# Exploring a minibinder against a UbiD family decarboxylase

The target is a UbiD family decarboxylase from Paenibacillaceae.

Target sequence: MSIESYRAEVYGLKGKPKTEKMLLFSAILTEILESLNVEPIIVGGFSVELYTRNSYLTEDIDFVLNGRDKANQVLLDLGFEKQGKDWYHKEVGLIVEIPDNWLDGDYSRVTKLNIGNGRYVKVIGIEDIICDRLRACKFWRSQSDCEWAFRLYYAHRERIDMKYLKQKATKDGTYEIVEEWIEKNNE

Starting binder sequence: MAFSLGSGDSFAAILLASRIRRAFGPMSSEEINEEEADFLRELEEENPDDPELVEVARAVLEELKEQ

Structure prediction before any mutation:
Amino acid sequence: MSIESYRAEVYGLKGKPKTEKMLLFSAILTEILESLNVEPIIVGGFSVELYTRNSYLTEDIDFVLNGRDKANQVLLDLGFEKQGKDWYHKEVGLIVEIPDNWLDGDYSRVTKLNIGNGRYVKVIGIEDIICDRLRACKFWRSQSDCEWAFRLYYAHRERIDMKYLKQKATKDGTYEIVEEWIEKNNE
Amino acid sequence: MAFSLGSGDSFAAILLASRIRRAFGPMSSEEINEEEADFLRELEEENPDDPELVEVARAVLEELKEQ
Repeated sequence: MSIESYRAEVYGLKGKPKTEKMLLFSAILTEILESLNVEPIIVGGFSVELYTRNSYLTEDIDFVLNGRDKANQVLLDLGFEKQGKDWYHKEVGLIVEIPDNWLDGDYSRVTKLNIGNGRYVKVIGIEDIICDRLRACKFWRSQSDCEWAFRLYYAHRERIDMKYLKQKATKDGTYEIVEEWIEKNNE
Repeated sequence: MAFSLGSGDSFAAILLASRIRRAFGPMSSEEINEEEADFLRELEEENPDDPELVEVARAVLEELKEQ
């Protein structure tokens, strides 16, 4: 598919509900960038939104990817404009940020969310996004992120690799918070 | 509620949750209770082969009533 065809698809997202257009756009971007050997992974607030089925809401899509120059050119070709650290598609109402080049976490835990028609997005693993929120809770003094880390943990507690979560939180210096959760769950 | 992001119905479930929060989020628990049965019936009729979507809808509606 040509870049002009992809650009038309992106403009066709105008007017769709916010979460839907963010996911559909992310899948288009993933398809383009993977054809260029760049692997975008959704992290940050949008991954929290996905893992909470929209209980958490965010305004932007954060990607980590090792190919910023290629991603920047694709975003320009799709109609985005850079403003500070953010990329804006003013016509469609999308905001994209590329905060880092690599995942703080385990690439084998990255989760594929299928969008249909052979398209998908890749999302940070549940254990790693919990640990990300724990770091914000403790080291960035974000009280709301303490609550969201717990909500993510509790909602996914039957599927979480607890050995990995404990090891990562210990390495991060946030394990005492996880320990409190475990004690409450053993009622 | 337990939930796997990688399951085959996860995209539909996320879009459904978003739809429910937009439509029912402004409502009181009492208003949700009044509308819930008709909404779930219609959802089941539209998706006869996917009973898990009805369970997702029920879970989100219960969450909204508790907030």

All structures and effects on binding described here are computed predictions, not laboratory measurements.

## 1. R21E

In the binder's first helix, R21 lies against target N54 and S55, hydrogen bonding to S55 and to the backbone of target R53. With glutamate in its place, the mutant ranks far worse than the start, which remains the working design. No reliable binding arrangement emerges. Glutamate is shorter and cannot donate hydrogen bonds as arginine does, which probably explains the loss.

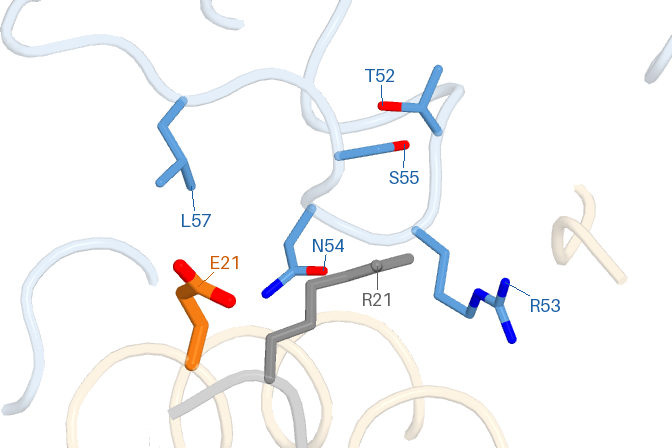
R21E beside target R53, N54 and S55, with the old side chain in gray, the new one in orange and target residues in blue. Only one of the repeated predictions is pictured each time, with dashes for its possible hydrogen bonds; some don't hold up in repeat predictions, and the text doesn't count them.

## 2. R22E

The same charge reversal moves to binder R22, which rests against target P17. This time the ranking is essentially unchanged, and the substitution is not kept. The glutamate makes no lasting contact with the target, suggesting that the touch on P17 contributes little. Adjacent arginines can have very different jobs.

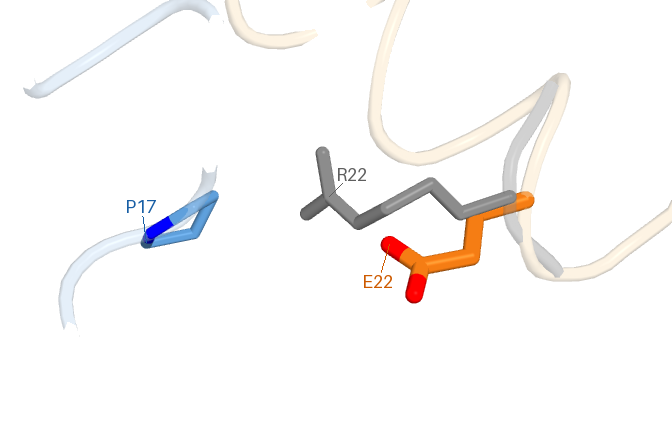
R22E next to target P17.

## 3. R21D

Aspartate now replaces binder R21, the hydrogen-bonding partner of the target's R53–S55 loop. The mutant ranks far worse, and its position on the target is uncertain. Like glutamate, aspartate has no side-chain donor to offer a backbone oxygen, and it has even less reach, so the same explanation likely applies.

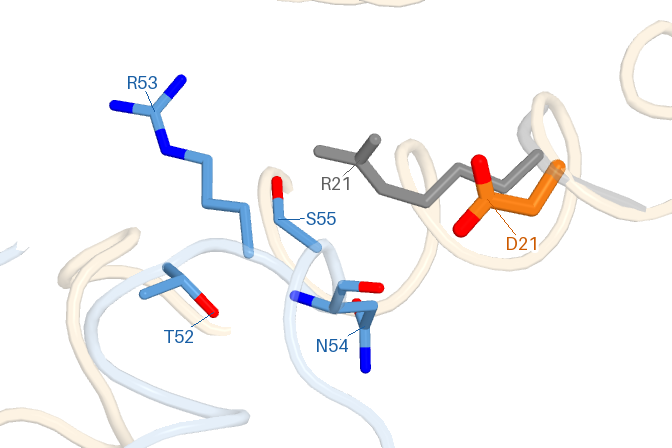
R21D overlaid on the working design's pose, near target T52 through S55.

## 4. V56F

V56, in the binder's third helix, touches target R53. Enlarging it to phenylalanine makes the design rank worse, so valine stays. The ring still meets R53, but the hydrogen bond from binder E63 to target S55 disappears. The extra bulk may nudge this helix out of its preferred position.

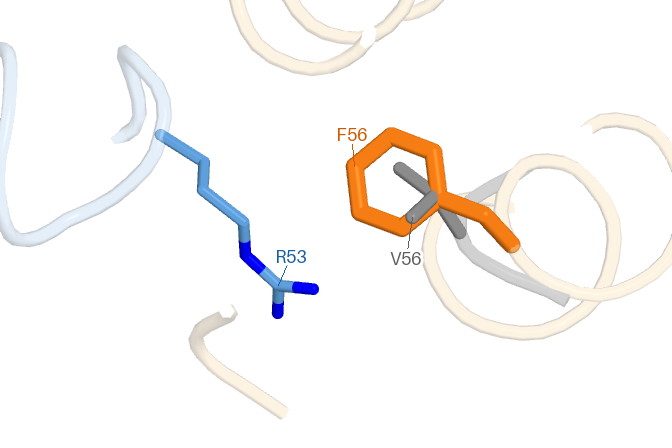
V56F alongside target R53.

## 5. A17P

Binder A17 also meets target R53, this time from the first helix, and here it becomes proline. The result ranks far worse, with no dependable placement on the target. Proline lacks the backbone hydrogen that a regular helix needs, so it plausibly distorts the helix that also carries R21.

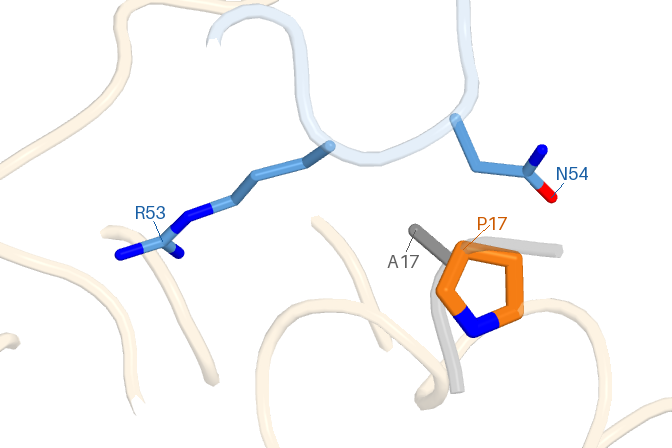
A17P with target R53 and N54.

## 6. F3Y

In the binder's opening loop, F3 nestles against target Y51, R53 and H156 and makes a backbone hydrogen bond to H156. Tyrosine adds just a hydroxyl group, and the mutant ranks worse. It retains those contacts and even gains a hydrogen bond to the backbone of target L50, so the contacts do not explain the drop. Phenylalanine stays.

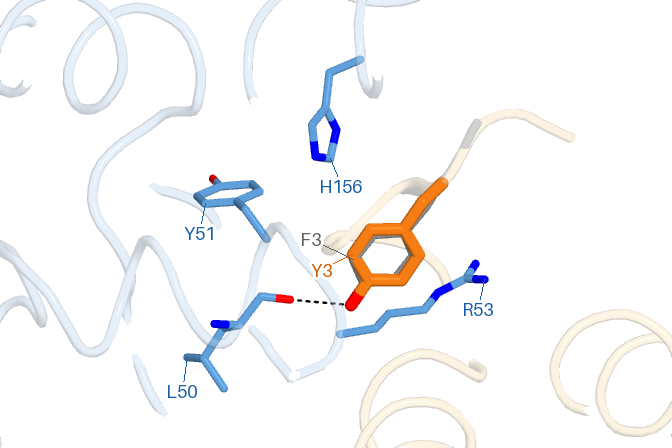
F3Y among target L50, Y51, R53 and H156.

## 7. R22F

Phenylalanine takes the place of binder R22, next to target P17. This mutant ranks worse and is set aside. The ring finds no stable partner on the target. Glutamate gave up the same P17 contact without penalty, so the cost more likely comes from phenylalanine itself, perhaps from leaving a greasy ring exposed to water.

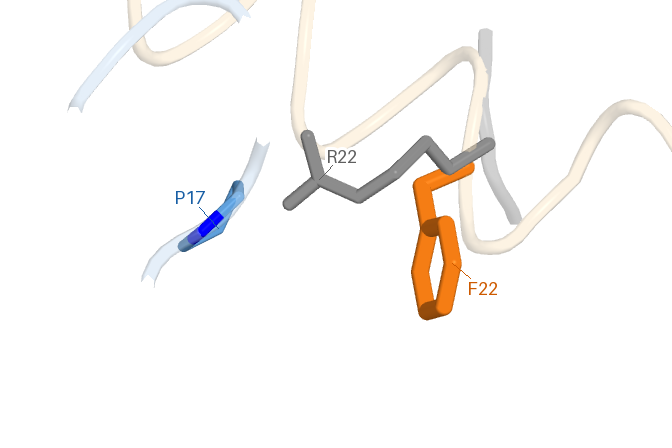
R22F near target P17.

## 8. F11M

From the binder's first helix, F11 presses against the hydrophobic target residues L23 and I115. Swapping it for methionine gives a far worse ranking, and the prediction no longer settles on a clear complex. Methionine is also nonpolar, so the patch seems to need something more, possibly the broad, rigid face of a ring.

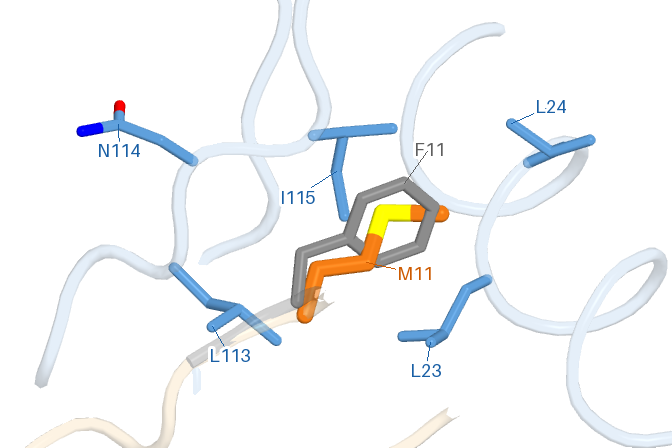
F11M with target L23, L24, L113 and I115.

## 9. F11E

The next substitution puts glutamate at binder F11, facing the same target L23 and I115. It ranks far worse and yields no trustworthy binding mode. Besides removing the ring, it would place a charge against nonpolar side chains, where little could compensate for stripping away its water.

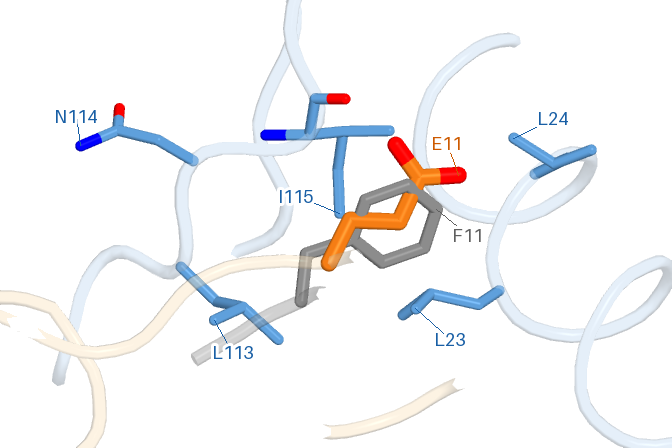
F11E with target L23, L24, L113 and I115.

## 10. S10A

Binder S10, in the first helix, only grazes target L113. Changing it to alanine removes its hydroxyl. The mutant ranks better and becomes the working design.

Alanine brushes L113 just as lightly. Elsewhere, binder R21 gains a hydrogen bond to the backbone of target N54, while binder L5 loses its contact with L113. Alanine favors helices more than serine does, so the benefit may come from a steadier helix, though the local contacts offer no direct explanation.

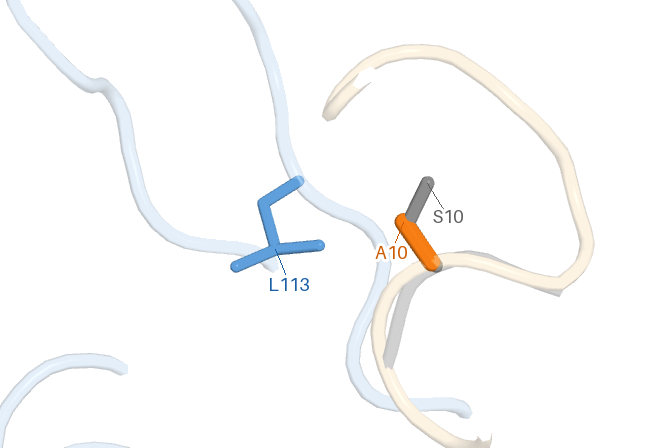
S10A beside target L113.

## 11. F11G

With S10A carried forward, glycine replaces binder F11, removing the side chain that meets target L23 and I115. Against the new working design, this ranks far worse. Glycine merely skims target L113 and N114. Other contacts appear, between binder L5 and target L113, binder L15 and target L23, and binder S18 and target T19, but they apparently cannot make up for the missing ring. Glycine may also loosen the helix.

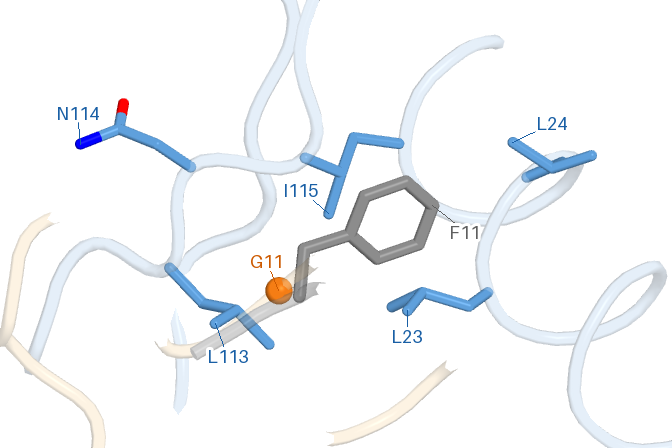
F11G with target L23, L113, N114 and I115.

## 12. F11D

Aspartate is tried at binder F11, opposite target L23 and I115. The ranking is far worse, and the binder cannot be placed with confidence. A short, charged side chain probably neither covers this hydrophobic patch nor tolerates burial against it, in line with the glutamate result.

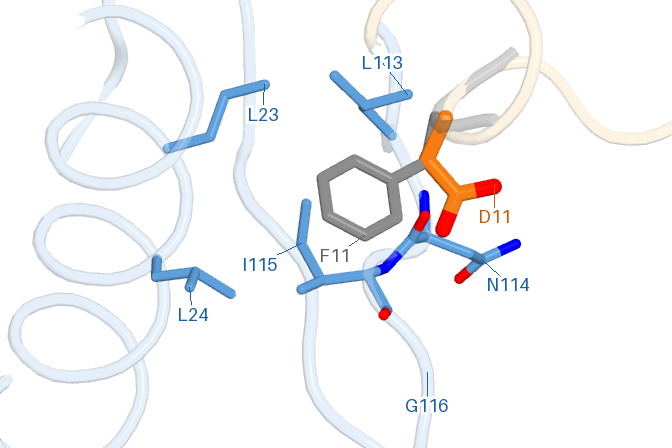
F11D overlaid on the working design's pose, near target L23, L24 and I115.

## 13. I14W

In the working design, I14 sits in the first helix and leans on target L50. Substituting tryptophan makes the mutant rank far worse. The large ring keeps L50 and also reaches target T19, E20, L23 and R53, while binder R21 loses its hydrogen bond to the backbone of target N54. Tryptophan may be crowding a space that suits isoleucine, since touching more of the target need not mean fitting it better.

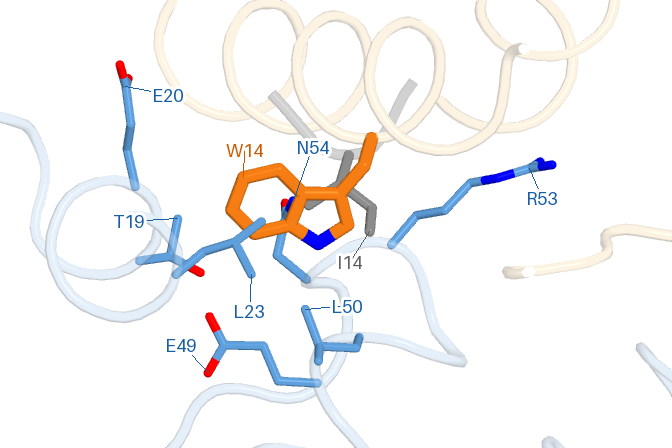
I14W among target T19, E20, L23, L50 and R53.

## 14. L5E

L5, in the binder's opening loop, tucks against target L50, Y51 and V123. With glutamate there, the design ranks far worse.

The new side chain has no consistent contact, and the binder shifts on the target. Binder F3 picks up target L50, T111 and L113 but gives up R53 and its backbone hydrogen bond to H156, while binder S4 loses contact with target R159. The hydrophobic site likely rejects the charge, forcing the loop to rearrange.

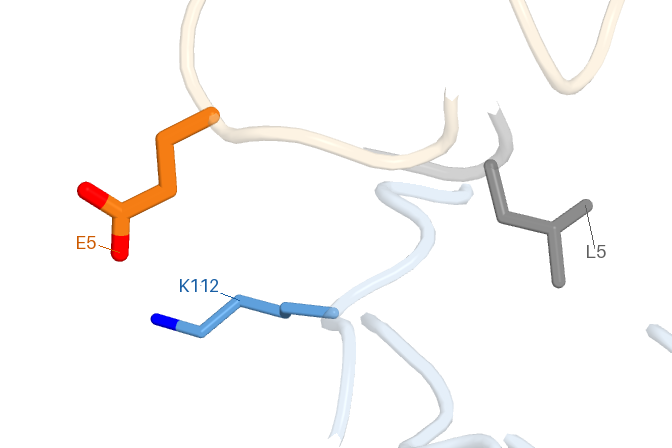
L5E near target K112, with the earlier binder overlaid on the mutant's pose.

## 15. A10L

Binder A10, in glancing contact with target L113, grows to leucine. The mutant ranks far worse, so alanine stays. No convincing complex is predicted. Leucine is nonpolar and comfortable in helices, which points to size as the likely problem: serine and alanine fit here, but a larger group may hold the helix away from the target.

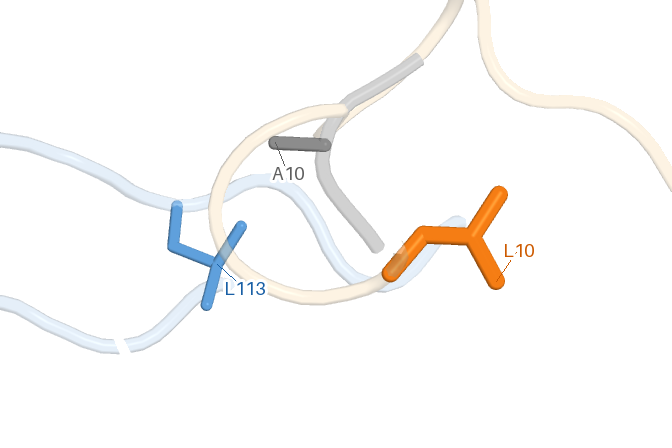
A10L overlaid on the working design's pose, beside target L113.

## 16. A17R

Arginine replaces the small binder A17 that lies against target R53. This ranks far worse and leaves the binding geometry unresolved. Unlike proline, arginine suits a helix, so the probable trouble is bulk in a tight spot, along with a positive charge beside the target's own arginine.

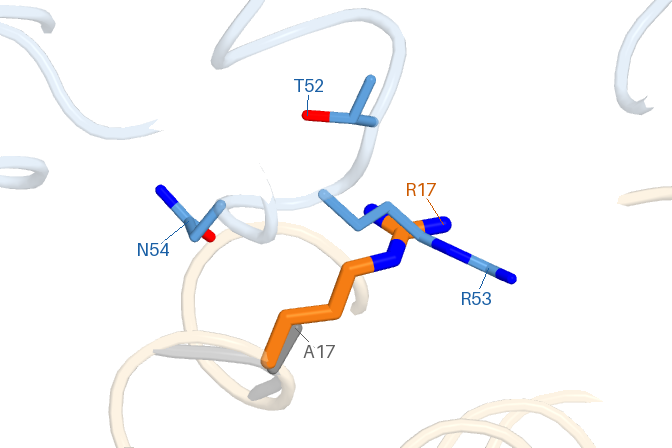
A17R overlaid on the working design's pose, near target T52, R53 and N54.

## 17. S18E

Binder S18, in the first helix, makes only faint contact with target T19 and N54. Glutamate at this position ranks better, and it joins S10A in the working design.

The longer side chain lies against target P17 and T19, hydrogen bonding to the T19 side chain and to the backbone of target K18, T19 and E20. These residues begin a target helix, where backbone NH groups lack their usual partners and welcome a negative charge. This arrangement, called helix capping, seems to outweigh any repulsion from nearby target E20.

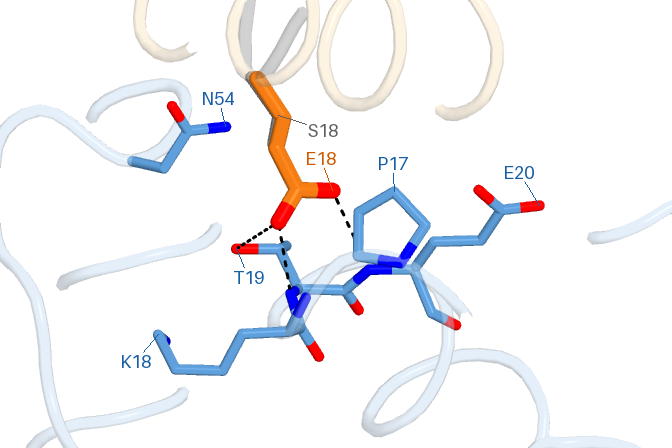
S18E with target P17, K18, T19, E20 and N54.

## 18. F11Q

Glutamine, polar but uncharged, replaces binder F11 against target L23 and I115. Compared with the working design, the mutant ranks far worse and is dropped. It has no well-defined position on the target. Charge alone therefore cannot explain the results at this position, and the loss of the aromatic ring is the likeliest common cause.

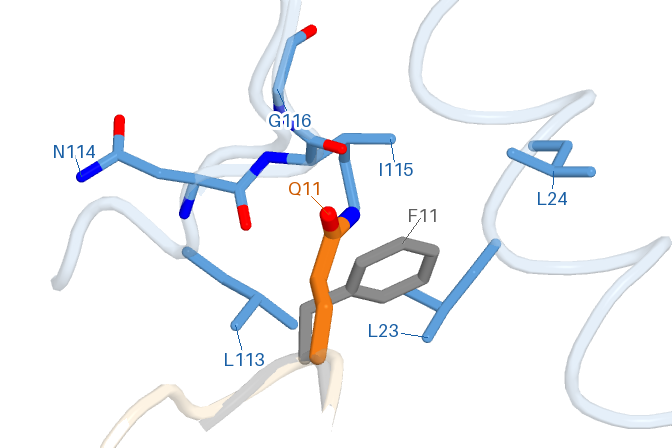
F11Q overlaid on the working design's pose, near target L23, L24 and I115.

## The final design

The best design carries S10A and S18E. It ranks far better than the start, and its interface is predicted with confidence.

Final binder sequence: MAFSLGSGDAFAAILLAERIRRAFGPMSSEEINEEEADFLRELEEENPDDPELVEVARAVLEELKEQ

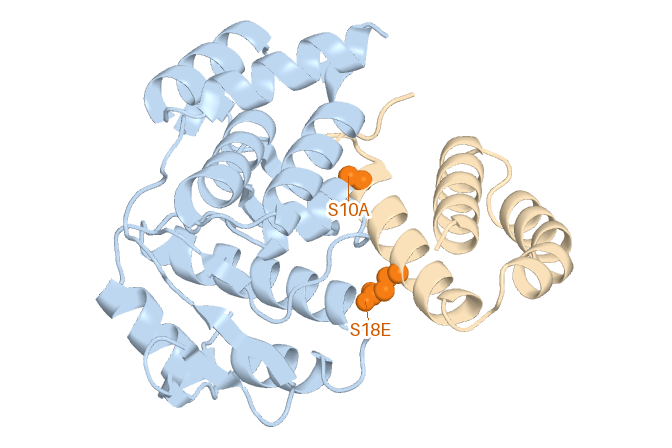
The final complex, with the target in pale blue, the binder in pale orange and the side chains changed by S10A and S18E as orange spheres.

## What this target wants from a binder

The predictions favor well-fitted hydrophobic anchors. Binder F11 covers target L23 and I115, and no replacement tried comes close to it. Binder L5 fills the site around target L50, Y51, L113 and V123, with binder I14 also meeting L50. At binder position 3, beside target Y51 and R53, phenylalanine is preferred to tyrosine.

They also favor polar side chains matched to the target's backbone. Arginine at binder position 21 hydrogen bonds to the target's R53–S55 loop, where binder E63 also reaches S55. Glutamate at binder position 18 caps the target helix beginning at K18. Around these anchors, compact residues rank best: alanine at binder positions 10 and 17, and valine at 56. Binder position 22 accepts arginine or glutamate, but fares worse with phenylalanine.

For predicted binding, the changes to avoid on the binder are acidic residues at positions 5, 11 and 21, loss of the ring at 11, proline at 17, and extra bulk at 10, 14, 17 or 56.